The target is a histidine-containing phosphotransfer protein from Mesangiospermae.

Target sequence: MEVGQMQRRLVDYTKSLFMEGFLDAQFLQLQQLQDESNPDFVVEVVSLFFDDSEKLLNDLTMALDQPNVDFKKVDAHVHQLKGSSSSIGAQRVKNACIAFRSFCEEQNIDATLRCLQQVKQEYYLVKNKLETMLRLEQQIVAAGGSIPMIELGF

Starting minibinder sequence: MRRAFRRVLRKLRRYFEERNVPRKYQDVVFRYIFAVARAFELDGFDDDDFEEDLASVARRLLRLLERRAQ

Co-folded model of the target and the binder:
């Protein structure tokens, strides 16, 4: 596959992630910060998001598995995941966290458990999508191409 | 400018001075933190959530940059 075709594939894939709501405009801000001085910035920040999110999801699972659930502790973990998701533009994960926090406020254990499963689902979906995007970028770089700038119409 | 944002920026500036963080890393952190702060404003974070979450983002990014410097 020639470099131009790889670049078109990446652009189309990335646009689909925005169209389907996996990513919002904050991710574009992240991409715009990558330059010659910080050539791996996007990969590194995305990797940090994966590590942090998986730790938080594990902490949430453990906190909700207690016989007497501490909803302040659960809310604190969800709050951190919401902030992390918002910072990278993971819109679906962020939105799932917002719903989760509402049920923490109500101390509704059954709804909170369902929200945890929804947040996990959305997280692993966007993780898979982001890993695919990064593989496409690596293929272009390996072929000597540059990563094209994504412009979204407003 | 939200007071919570100014508090985070002051803490970052102190941290950079104490650790002699290279200017190019300071610039990246500031640019990213401004972008995150804007996203938090659009999401309607209250002041306590804003400060706590923005500081947490900053700390995680700083750890990443410190590993690169080593």
């Amino acid at each position: 596959m020639e470099v131009g075709q790889m670049q078109r594939r990446l652009v189309d894939y990335t646009k689909s992630l925005f169209m389907e709501g996996f990513l919002d405009a904050q991710f574009l801000q992240l991409q715009q910060l990558q330059d010659e001085s910080n050539p791996d910035f996007v990969v590194e920040v995305v990797s940090l998001f994966f590590d942090d999110s998986e730790k938080l999801l594990n902490d949430l699972t453990m906190a909700l598995d207690q016989p007497n659930v501490d909803f302040k502790k659960v809310d604190a973990h969800v709050h951190q995941l919401k902030g992390s998701s918002s910072s990278i533009g993971a819109q679906r994960v962020k939105n799932a966290c917002i719903a989760f926090r509402s049920f923490c406020e109500e101390q509704n254990i059954d709804a909170t458990l369902r929200c945890l499963q929804q947040v996990k689902q959305e997280y692993y979906l966007v993780k898979n999508k982001l890993e695919t995007m990064l593989r496409l970028e690596q293929q272009i770089v390996a072929a000597g191409g540059s990563i094209p700038m994504i412009e979204l119409g407003f | 400018m939200r007071r919570a944002f100014r508090r985070v920026l002051r803490k970052l500036r102190r941290y950079f001075e104490e650790r002699n963080v290279p200017r190019k890393y300071q610039d990246v952190v500031f640019r990213y933190i401004f972008a995150v702060a804007r996203a938090f404003e659009l999401d309607g974070f209250d002041d306590d959530d804003f400060e706590e979450d923005l500081a947490s983002v900053a700390r995680r990014l700083l750890r990443l940059l410190e590993r690169r410097a080593q």

Every structure and outcome here came from computational prediction, and no binding was measured.

## Mutant 1: positions 28 and 64

The binder mutations p.Val28Ile and p.Leu64Pro replaced a valine in helix 2 that lay against target Phe41 and a leucine in helix 3 that lay against target Glu44. The result was a predicted loss relative to the starting design, which remained the incumbent. Ile28 still met Phe41, while Pro64 touched target Leu48 instead. Proline disrupts helical hydrogen bonding and was the likelier cause, though it was not tested alone.

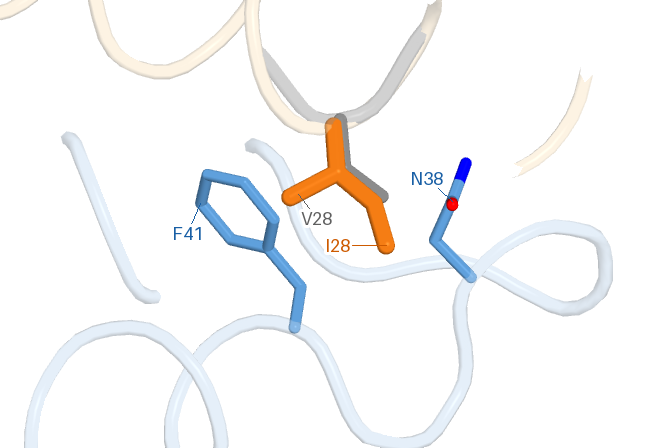
Close-up of p.Val28Ile near target Asn38 and Phe41, with the old binder laid onto the new pose (old side chain gray, new one orange, target residues blue). Throughout, dashed lines are the polar contacts of just the one model drawn; the description keeps to bonds found in a majority of the models.

## Mutant 2: positions 43 and 52

This mutant combined p.Asp43Ser and p.Glu52Val. Asp43, in helix 2, had formed a salt bridge with target Lys94 and a hydrogen bond with target Ser86; Glu52, in helix 3, had no lasting partner. A large predicted loss followed. The binder could not be placed reliably, perhaps because a short, neutral serine cannot pair with lysine as aspartate does.

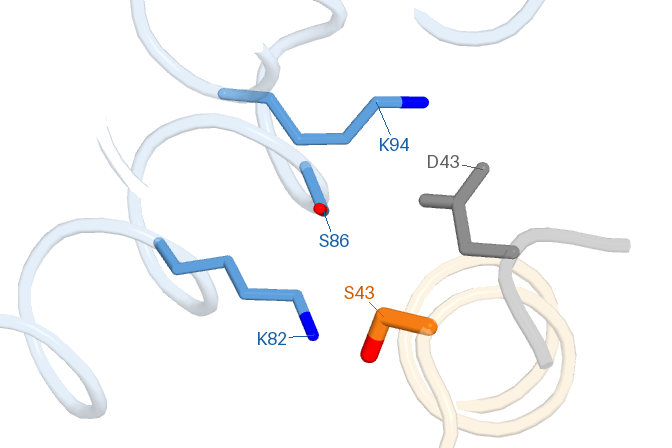
The p.Asp43Ser site, with target Lys82, Ser86 and Lys94.

## Mutant 3: positions 32 and 49

Next came p.Tyr32Leu and p.Asp49Ser. Tyr32, in helix 2, had covered target Leu30, Leu33 and Phe41 and hydrogen-bonded to the Ser87 backbone. Asp49, in helix 3, had engaged target His79 and Arg101. The predicted loss was large, and no dependable complex emerged. Removing either the aromatic ring or the salt bridge to Arg101 could have been responsible.

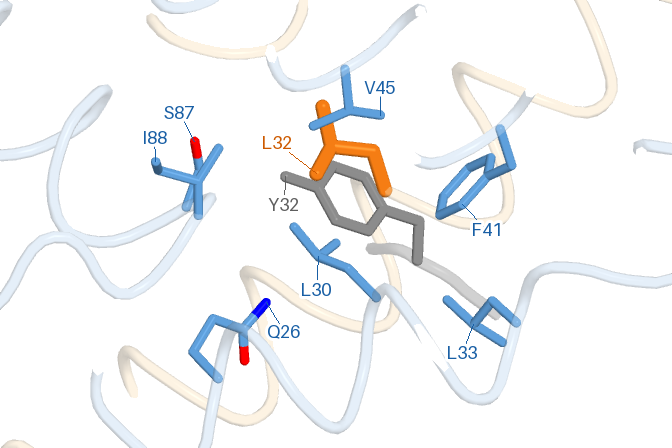
The p.Tyr32Leu site, with target Leu30, Leu33, Phe41 and Ser87 among its neighbours.

## Mutant 4: positions 36 and 40

The mutations p.Val36Asn and p.Phe40Leu altered consecutive turns of helix 2, where Val36 had rested on target Ser87 and Phe40 on target Gly83 and Ser86. Together they brought a large predicted loss, with the binding mode unresolved. Such small target residues offer a shallow surface that may suit a compact nonpolar group and a flat ring better than their replacements.

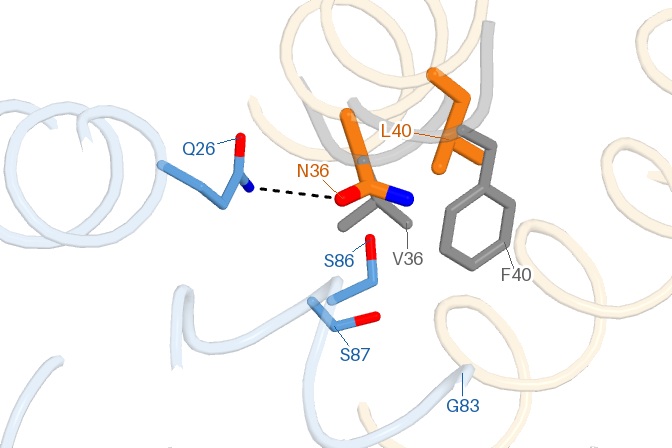
The p.Val36Asn and p.Phe40Leu sites, with target Gln26, Gly83, Ser86 and Ser87.

## Mutant 5: positions 28 and 35

Here p.Val28Ala accompanied p.Ala35Leu. Val28 had contacted target Phe41, whereas Ala35, also in helix 2, had only grazed target Gln26 and Gln29. The prediction was essentially unchanged, and the incumbent stayed. Leu35 reached target Gln26, Gln29, Leu30 and Leu33, but Ala28 scarcely touched Phe41. Packing added at one site may have offset packing surrendered at the other.

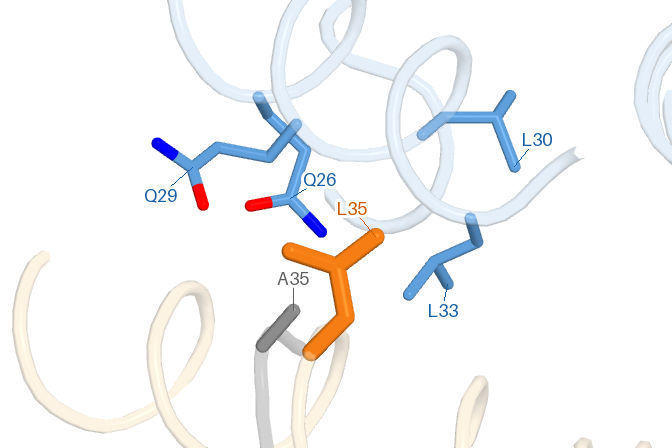
The p.Ala35Leu site, with target Gln26, Gln29, Leu30 and Leu33.

## Mutant 6: positions 32 and 43

With p.Tyr32Thr and p.Asp43Glu, the binder exchanged the ring on target Leu30, Leu33 and Phe41 and the acid facing target Ser86 and Lys94. This produced a large predicted loss and an uncertain placement. Threonine was probably too small to cover the hydrophobic patch. Glutamate kept the charge, so any harm it did may have come from its extra length.

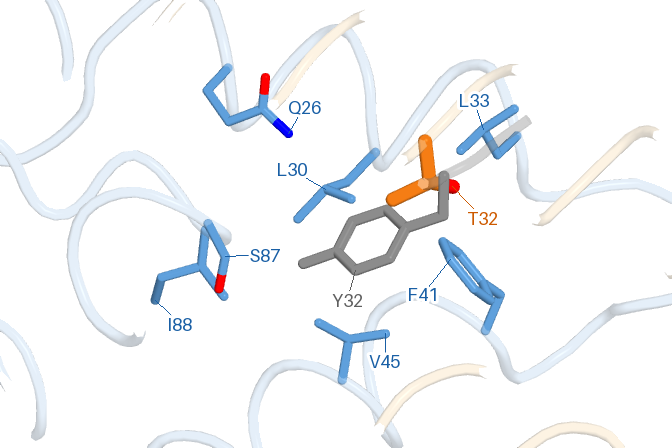
The p.Tyr32Thr site, with nearby target residues including Leu30, Leu33, Phe41 and Val45.

## Mutant 7: positions 40 and 52

This mutant paired p.Phe40Leu with p.Glu52Ser. Phe40 had lain over target Gly83 and Ser86, and Glu52 had made no consistent contact. The outcome was a predicted loss, again without a trustworthy pose. Leu40 had now failed alongside two different mutations, suggesting that the ring mattered, although an indirect role for Glu52 remained possible.

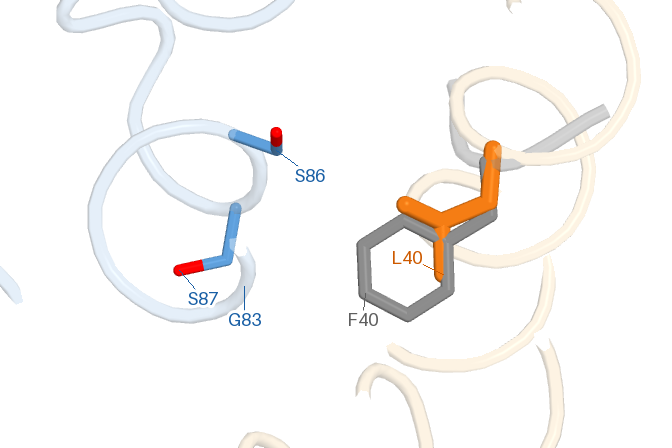
The p.Phe40Leu site, with target Gly83, Ser86 and Ser87.

## Mutant 8: positions 40 and 43

The pair p.Phe40His and p.Asp43Gln changed both of the binder's contacts with target Ser86, along with those to target Gly83 and Lys94. A predicted loss resulted, and the binder's position was left in doubt. Histidine is smaller and more polar than phenylalanine, and glutamine cannot form a salt bridge; either difference could have counted.

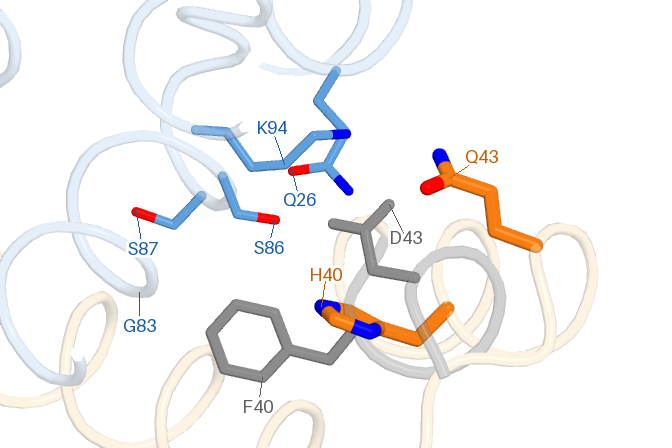
The p.Phe40His and p.Asp43Gln sites, with target Gln26, Gly83, Ser86, Ser87 and Lys94.

## Mutant 9: positions 31 and 68

Two arginines changed in p.Arg31Lys and p.Arg68Tyr. Arg31, in helix 2, had touched target Leu33 and paired with Asp35. Arg68, near the end of helix 3, had bonded to target Asn38 and Glu44. The mutant registered a predicted loss. Lys31 kept only the Leu33 contact, and Tyr68 merely brushed the target from Asn38 to Phe41. Losing both salt bridges was a plausible cause.

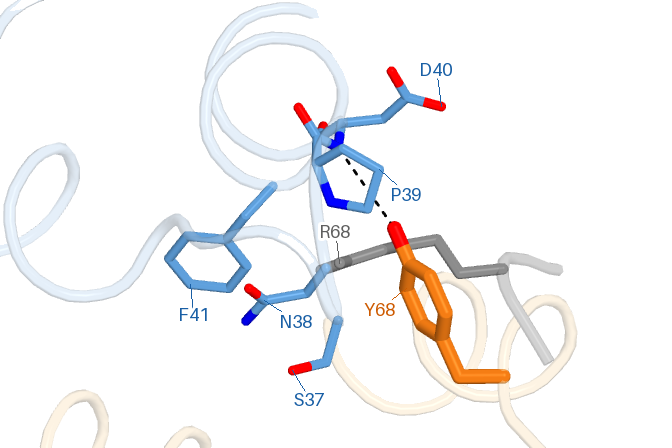
The p.Arg68Tyr site beside target Ser37 through Phe41, with the old binder laid onto the new pose.

## Mutant 10: positions 27 and 45

The next mutations were p.Asp27Ser and p.Phe45Tyr. Asp27, in helix 2, had no regular target partner, while Phe45, in the loop before helix 3, had leaned on target Lys82 and Gly83. They gave a predicted gain, and this mutant became the incumbent. Tyr45 lay against target His79, and Ser27 made no stable contact. Pairing the two rings may have helped, as might removing an acid from a binder facing several target acids, but the contacts did not settle this.

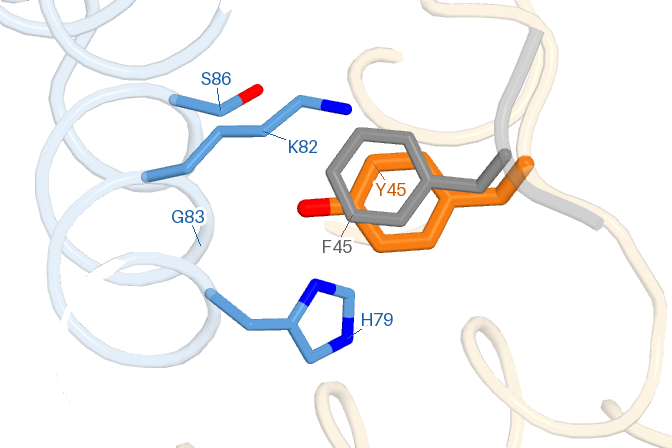
The p.Phe45Tyr site, with target His79, Lys82, Gly83 and Ser86.

## Mutant 11: positions 35 and 43

The new incumbent received p.Ala35Leu and p.Asp43Asn. Ala35 had touched target Gln29, and Asp43 had bonded to target Ser86 and Lys94. The predicted loss was large. Leu35 made the same contacts as in mutant 5, but Asn43 only skimmed target Lys82, Ser86 and Lys94. Since asparagine nearly matches aspartate in shape, the missing charge was the leading suspect.

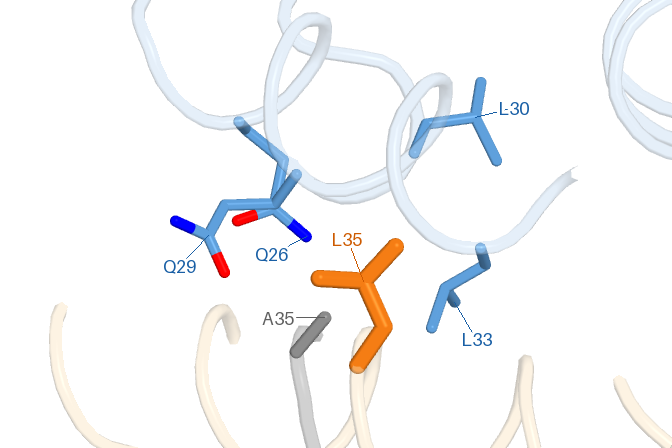
The p.Ala35Leu site, facing target Gln26, Gln29, Leu30 and Leu33.

## Mutant 12: positions 31 and 61

Here p.Arg31Lys was joined by p.Leu61Phe. Arg31 had engaged target Leu33 and Asp35, whereas Leu61, in helix 3, had hardly reached target Val45 and Leu48. A large predicted gain made this the incumbent.

Phe61 fitted against target Phe41, Glu44, Val45 and Leu48. Lys31 kept the Asp35 salt bridge, met Phe41 and hydrogen-bonded to the Leu33 backbone. Elsewhere, binder Asp53 gained a hydrogen bond to target Gln80, and binder Tyr32 lost its bond to target Ser87. The larger ring at 61 probably filled an underused hydrophobic space, though its share could not be separated from that of Lys31.

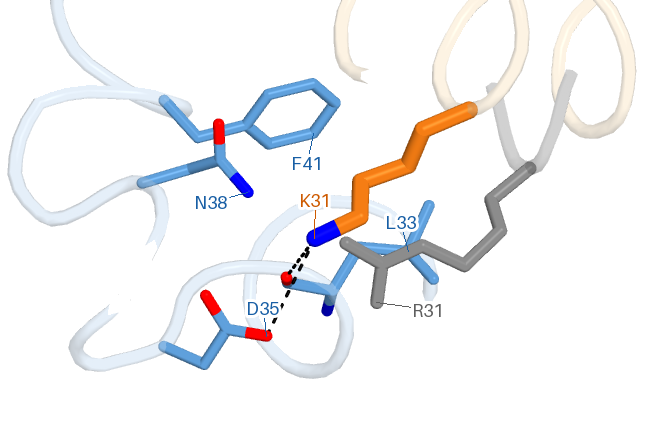
The p.Arg31Lys site, with target Leu33, Asp35, Asn38 and Phe41.

## Mutant 13: positions 31 and 36

The mutations p.Lys31Trp and p.Val36Tyr replaced the lysine on target Leu33, Asp35 and Phe41 and the valine on target Ser87. They led to a large predicted loss. The binder shifted, with Trp31 on target Leu30, Leu33, Phe41 and Val45, and Tyr36 reaching target Gln80, Gly83 and Ser84. The Asp35 salt bridge disappeared, and binder Tyr32 left Leu30 and Phe41. The added bulk seemed to displace a better arrangement.

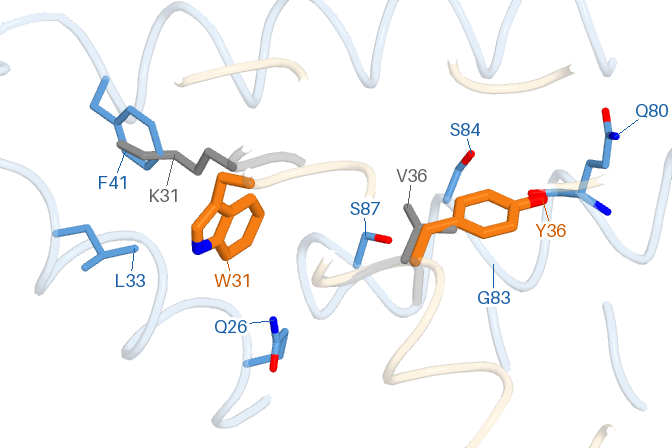
The p.Lys31Trp and p.Val36Tyr sites near target Leu33, Phe41, Gln80 and Ser87, with the old binder laid onto the new pose.

## Mutant 14: positions 32 and 35

This mutant carried p.Tyr32Phe and p.Ala35Leu. In the incumbent, Tyr32 had contacted target Leu30, Phe41 and Val45, and the Ala35 backbone had hydrogen-bonded to target Gln26. The outcome was a predicted gain, and both mutations were carried forward.

Phe32 sat against target Phe41, Val45 and Leu48, while Leu35 kept the backbone bond and covered target Gln29, Leu30 and Leu33. The tyrosine hydroxyl, having lost its partner in mutant 12, was probably dispensable. The two new side chains appeared to share the hydrophobic patch between them.

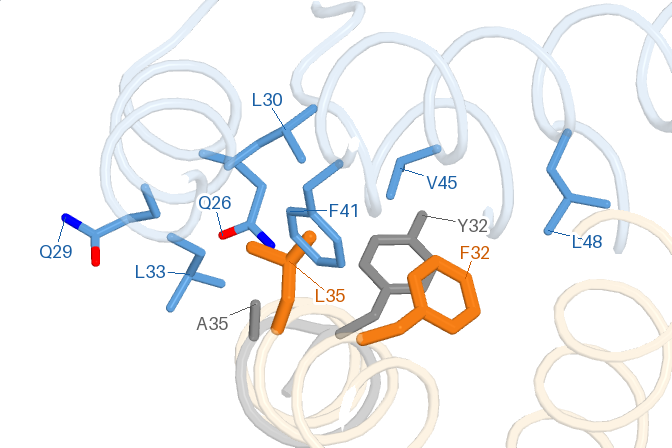
The p.Tyr32Phe and p.Ala35Leu sites, with target Gln26, Gln29, Leu30, Leu33, Phe41, Val45 and Leu48.

## Mutant 15: positions 38 and 68

Next were p.Arg38Ile and p.Arg68Leu. Arg38, in helix 2, had contacted target Gln26 and Gln29, and Arg68 had formed salt bridges with target Asp40 and Glu44. There was no clear predicted change, so the incumbent was retained. Both new residues made only glancing contact. The arginines' polar bonds may have been worth little, as often happens where water competes for them.

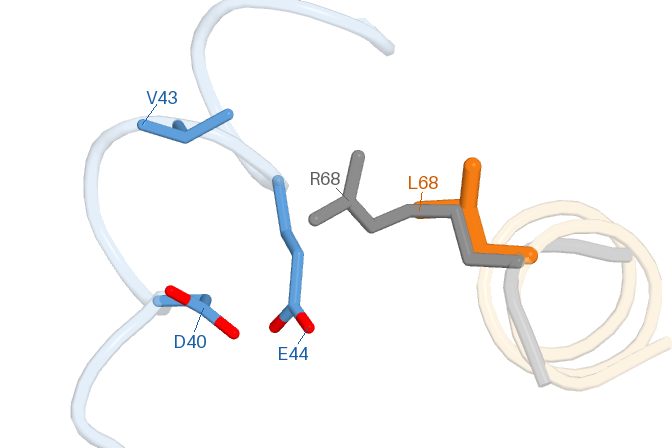
The p.Arg68Leu site, with target Asp40, Val43 and Glu44.

## Mutant 16: positions 36 and 43

In p.Val36Ile with p.Asp43Asn, the valine had rested on target Ser87, and the aspartate had bonded to target Lys82, Ser86 and Lys94. A large predicted loss ensued, with no credible placement of the binder. As in mutant 11, neutralizing position 43 was a likely cause, though the larger Ile36 may also have crowded the site.

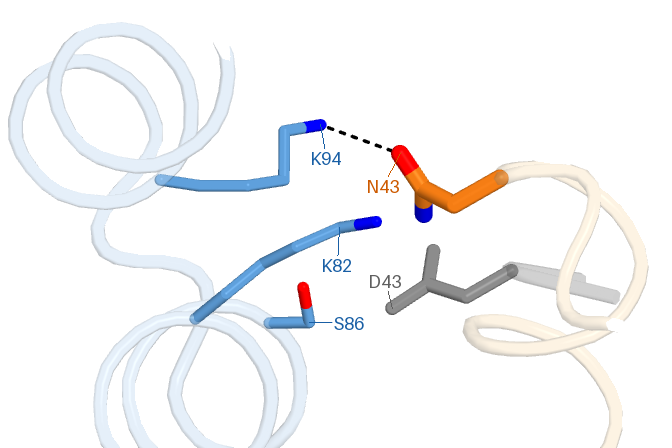
The p.Asp43Asn site, with target Lys82, Ser86 and Lys94.

## Mutant 17: positions 38 and 61

The mutations p.Arg38Leu and p.Phe61Leu replaced the arginine on target Gln26 and Gln29 and the ring on target Phe41, Glu44, Val45 and Leu48. The mutant showed a large predicted loss. Leu38 found no steady partner, Leu61 retained only Phe41 and Leu48, and binder Lys31 lost its polar bonds to target Leu33, Asp35 and Asn38. Because mutant 15 had tolerated replacing Arg38, the smaller side chain at 61 was the more probable cause.

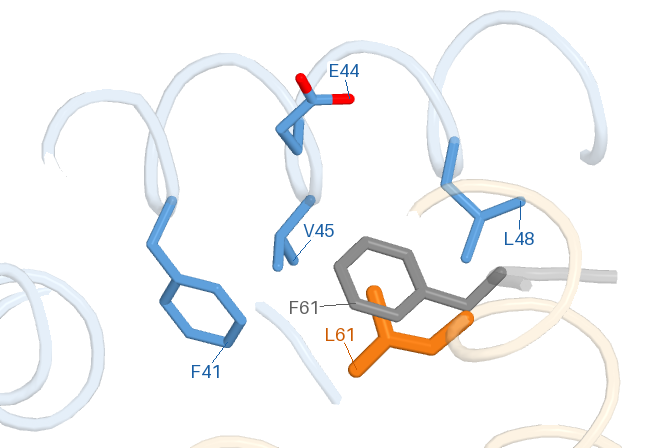
The p.Phe61Leu site, with target Phe41, Glu44, Val45 and Leu48.

## Mutant 18: positions 53 and 61

Both p.Asp53Phe and p.Phe61Tyr fell in helix 3. Asp53 had hydrogen-bonded to target His79 and Gln80, and Phe61 had nestled among target Phe41, Glu44, Val45 and Leu48. The predicted loss was large. Phe53 touched its partners without hydrogen bonds, while Tyr61 bonded to Glu44 but left Val45. Binder Lys31 again lost its polar bonds. A hydroxyl in a largely nonpolar site, or a ring in a polar one, could have unsettled the fit.

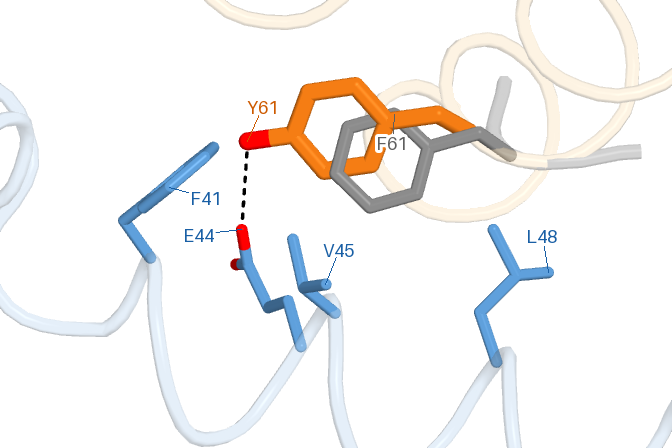
The p.Phe61Tyr site, with target Phe41, Glu44, Val45 and Leu48.

## The final design and what the target favors

Mutant 14 was the best design overall, with a confidently modelled interface and a large predicted gain over the start. It carried p.Asp27Ser, p.Arg31Lys, p.Tyr32Phe, p.Ala35Leu, p.Phe45Tyr and p.Leu61Phe.

Final sequence: MRRAFRRVLRKLRRYFEERNVPRKYQSVVFKFIFLVARAFELDGYDDDDFEEDLASVARRFLRLLERRAQ

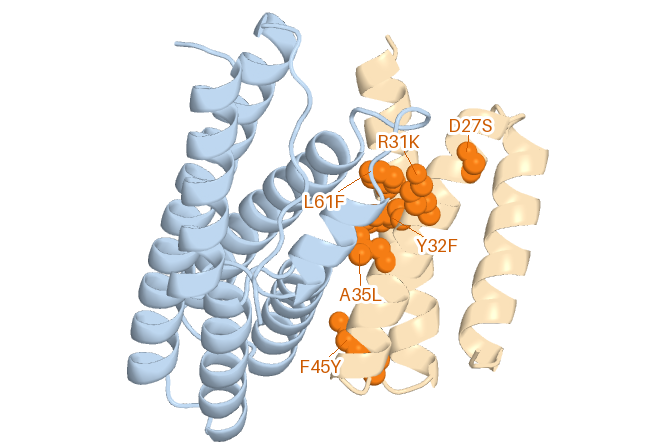
The whole final complex, with the target pale blue, the binder pale orange and side chains that differ from the start as orange spheres.

Mutations always came in pairs, so preferences at single positions remained inferences. The predictions favored covering target Leu30, Leu33, Phe41, Val45 and Leu48 with phenylalanines at binder positions 32 and 61 and leucine at 35, flanked by Val28 and Leu64. They also favored binder Asp43 facing target Lys82, Ser86 and Lys94: every mutant that replaced it was a predicted loss.

Around these sites, the preferred binder residues were Lys31 toward target Asp35, compact Val36 on target Ser87, Phe40 over target Gly83, and Tyr45 and Asp53 beside target His79. Binder Arg38 and Arg68 appeared replaceable, although the mutant with Tyr68 fared worse. The predictions argued against nonaromatic residues at binder position 32, leucine or histidine at 40, leucine or tyrosine at 61, bulky rings at 31 and 36, and proline within helix 3.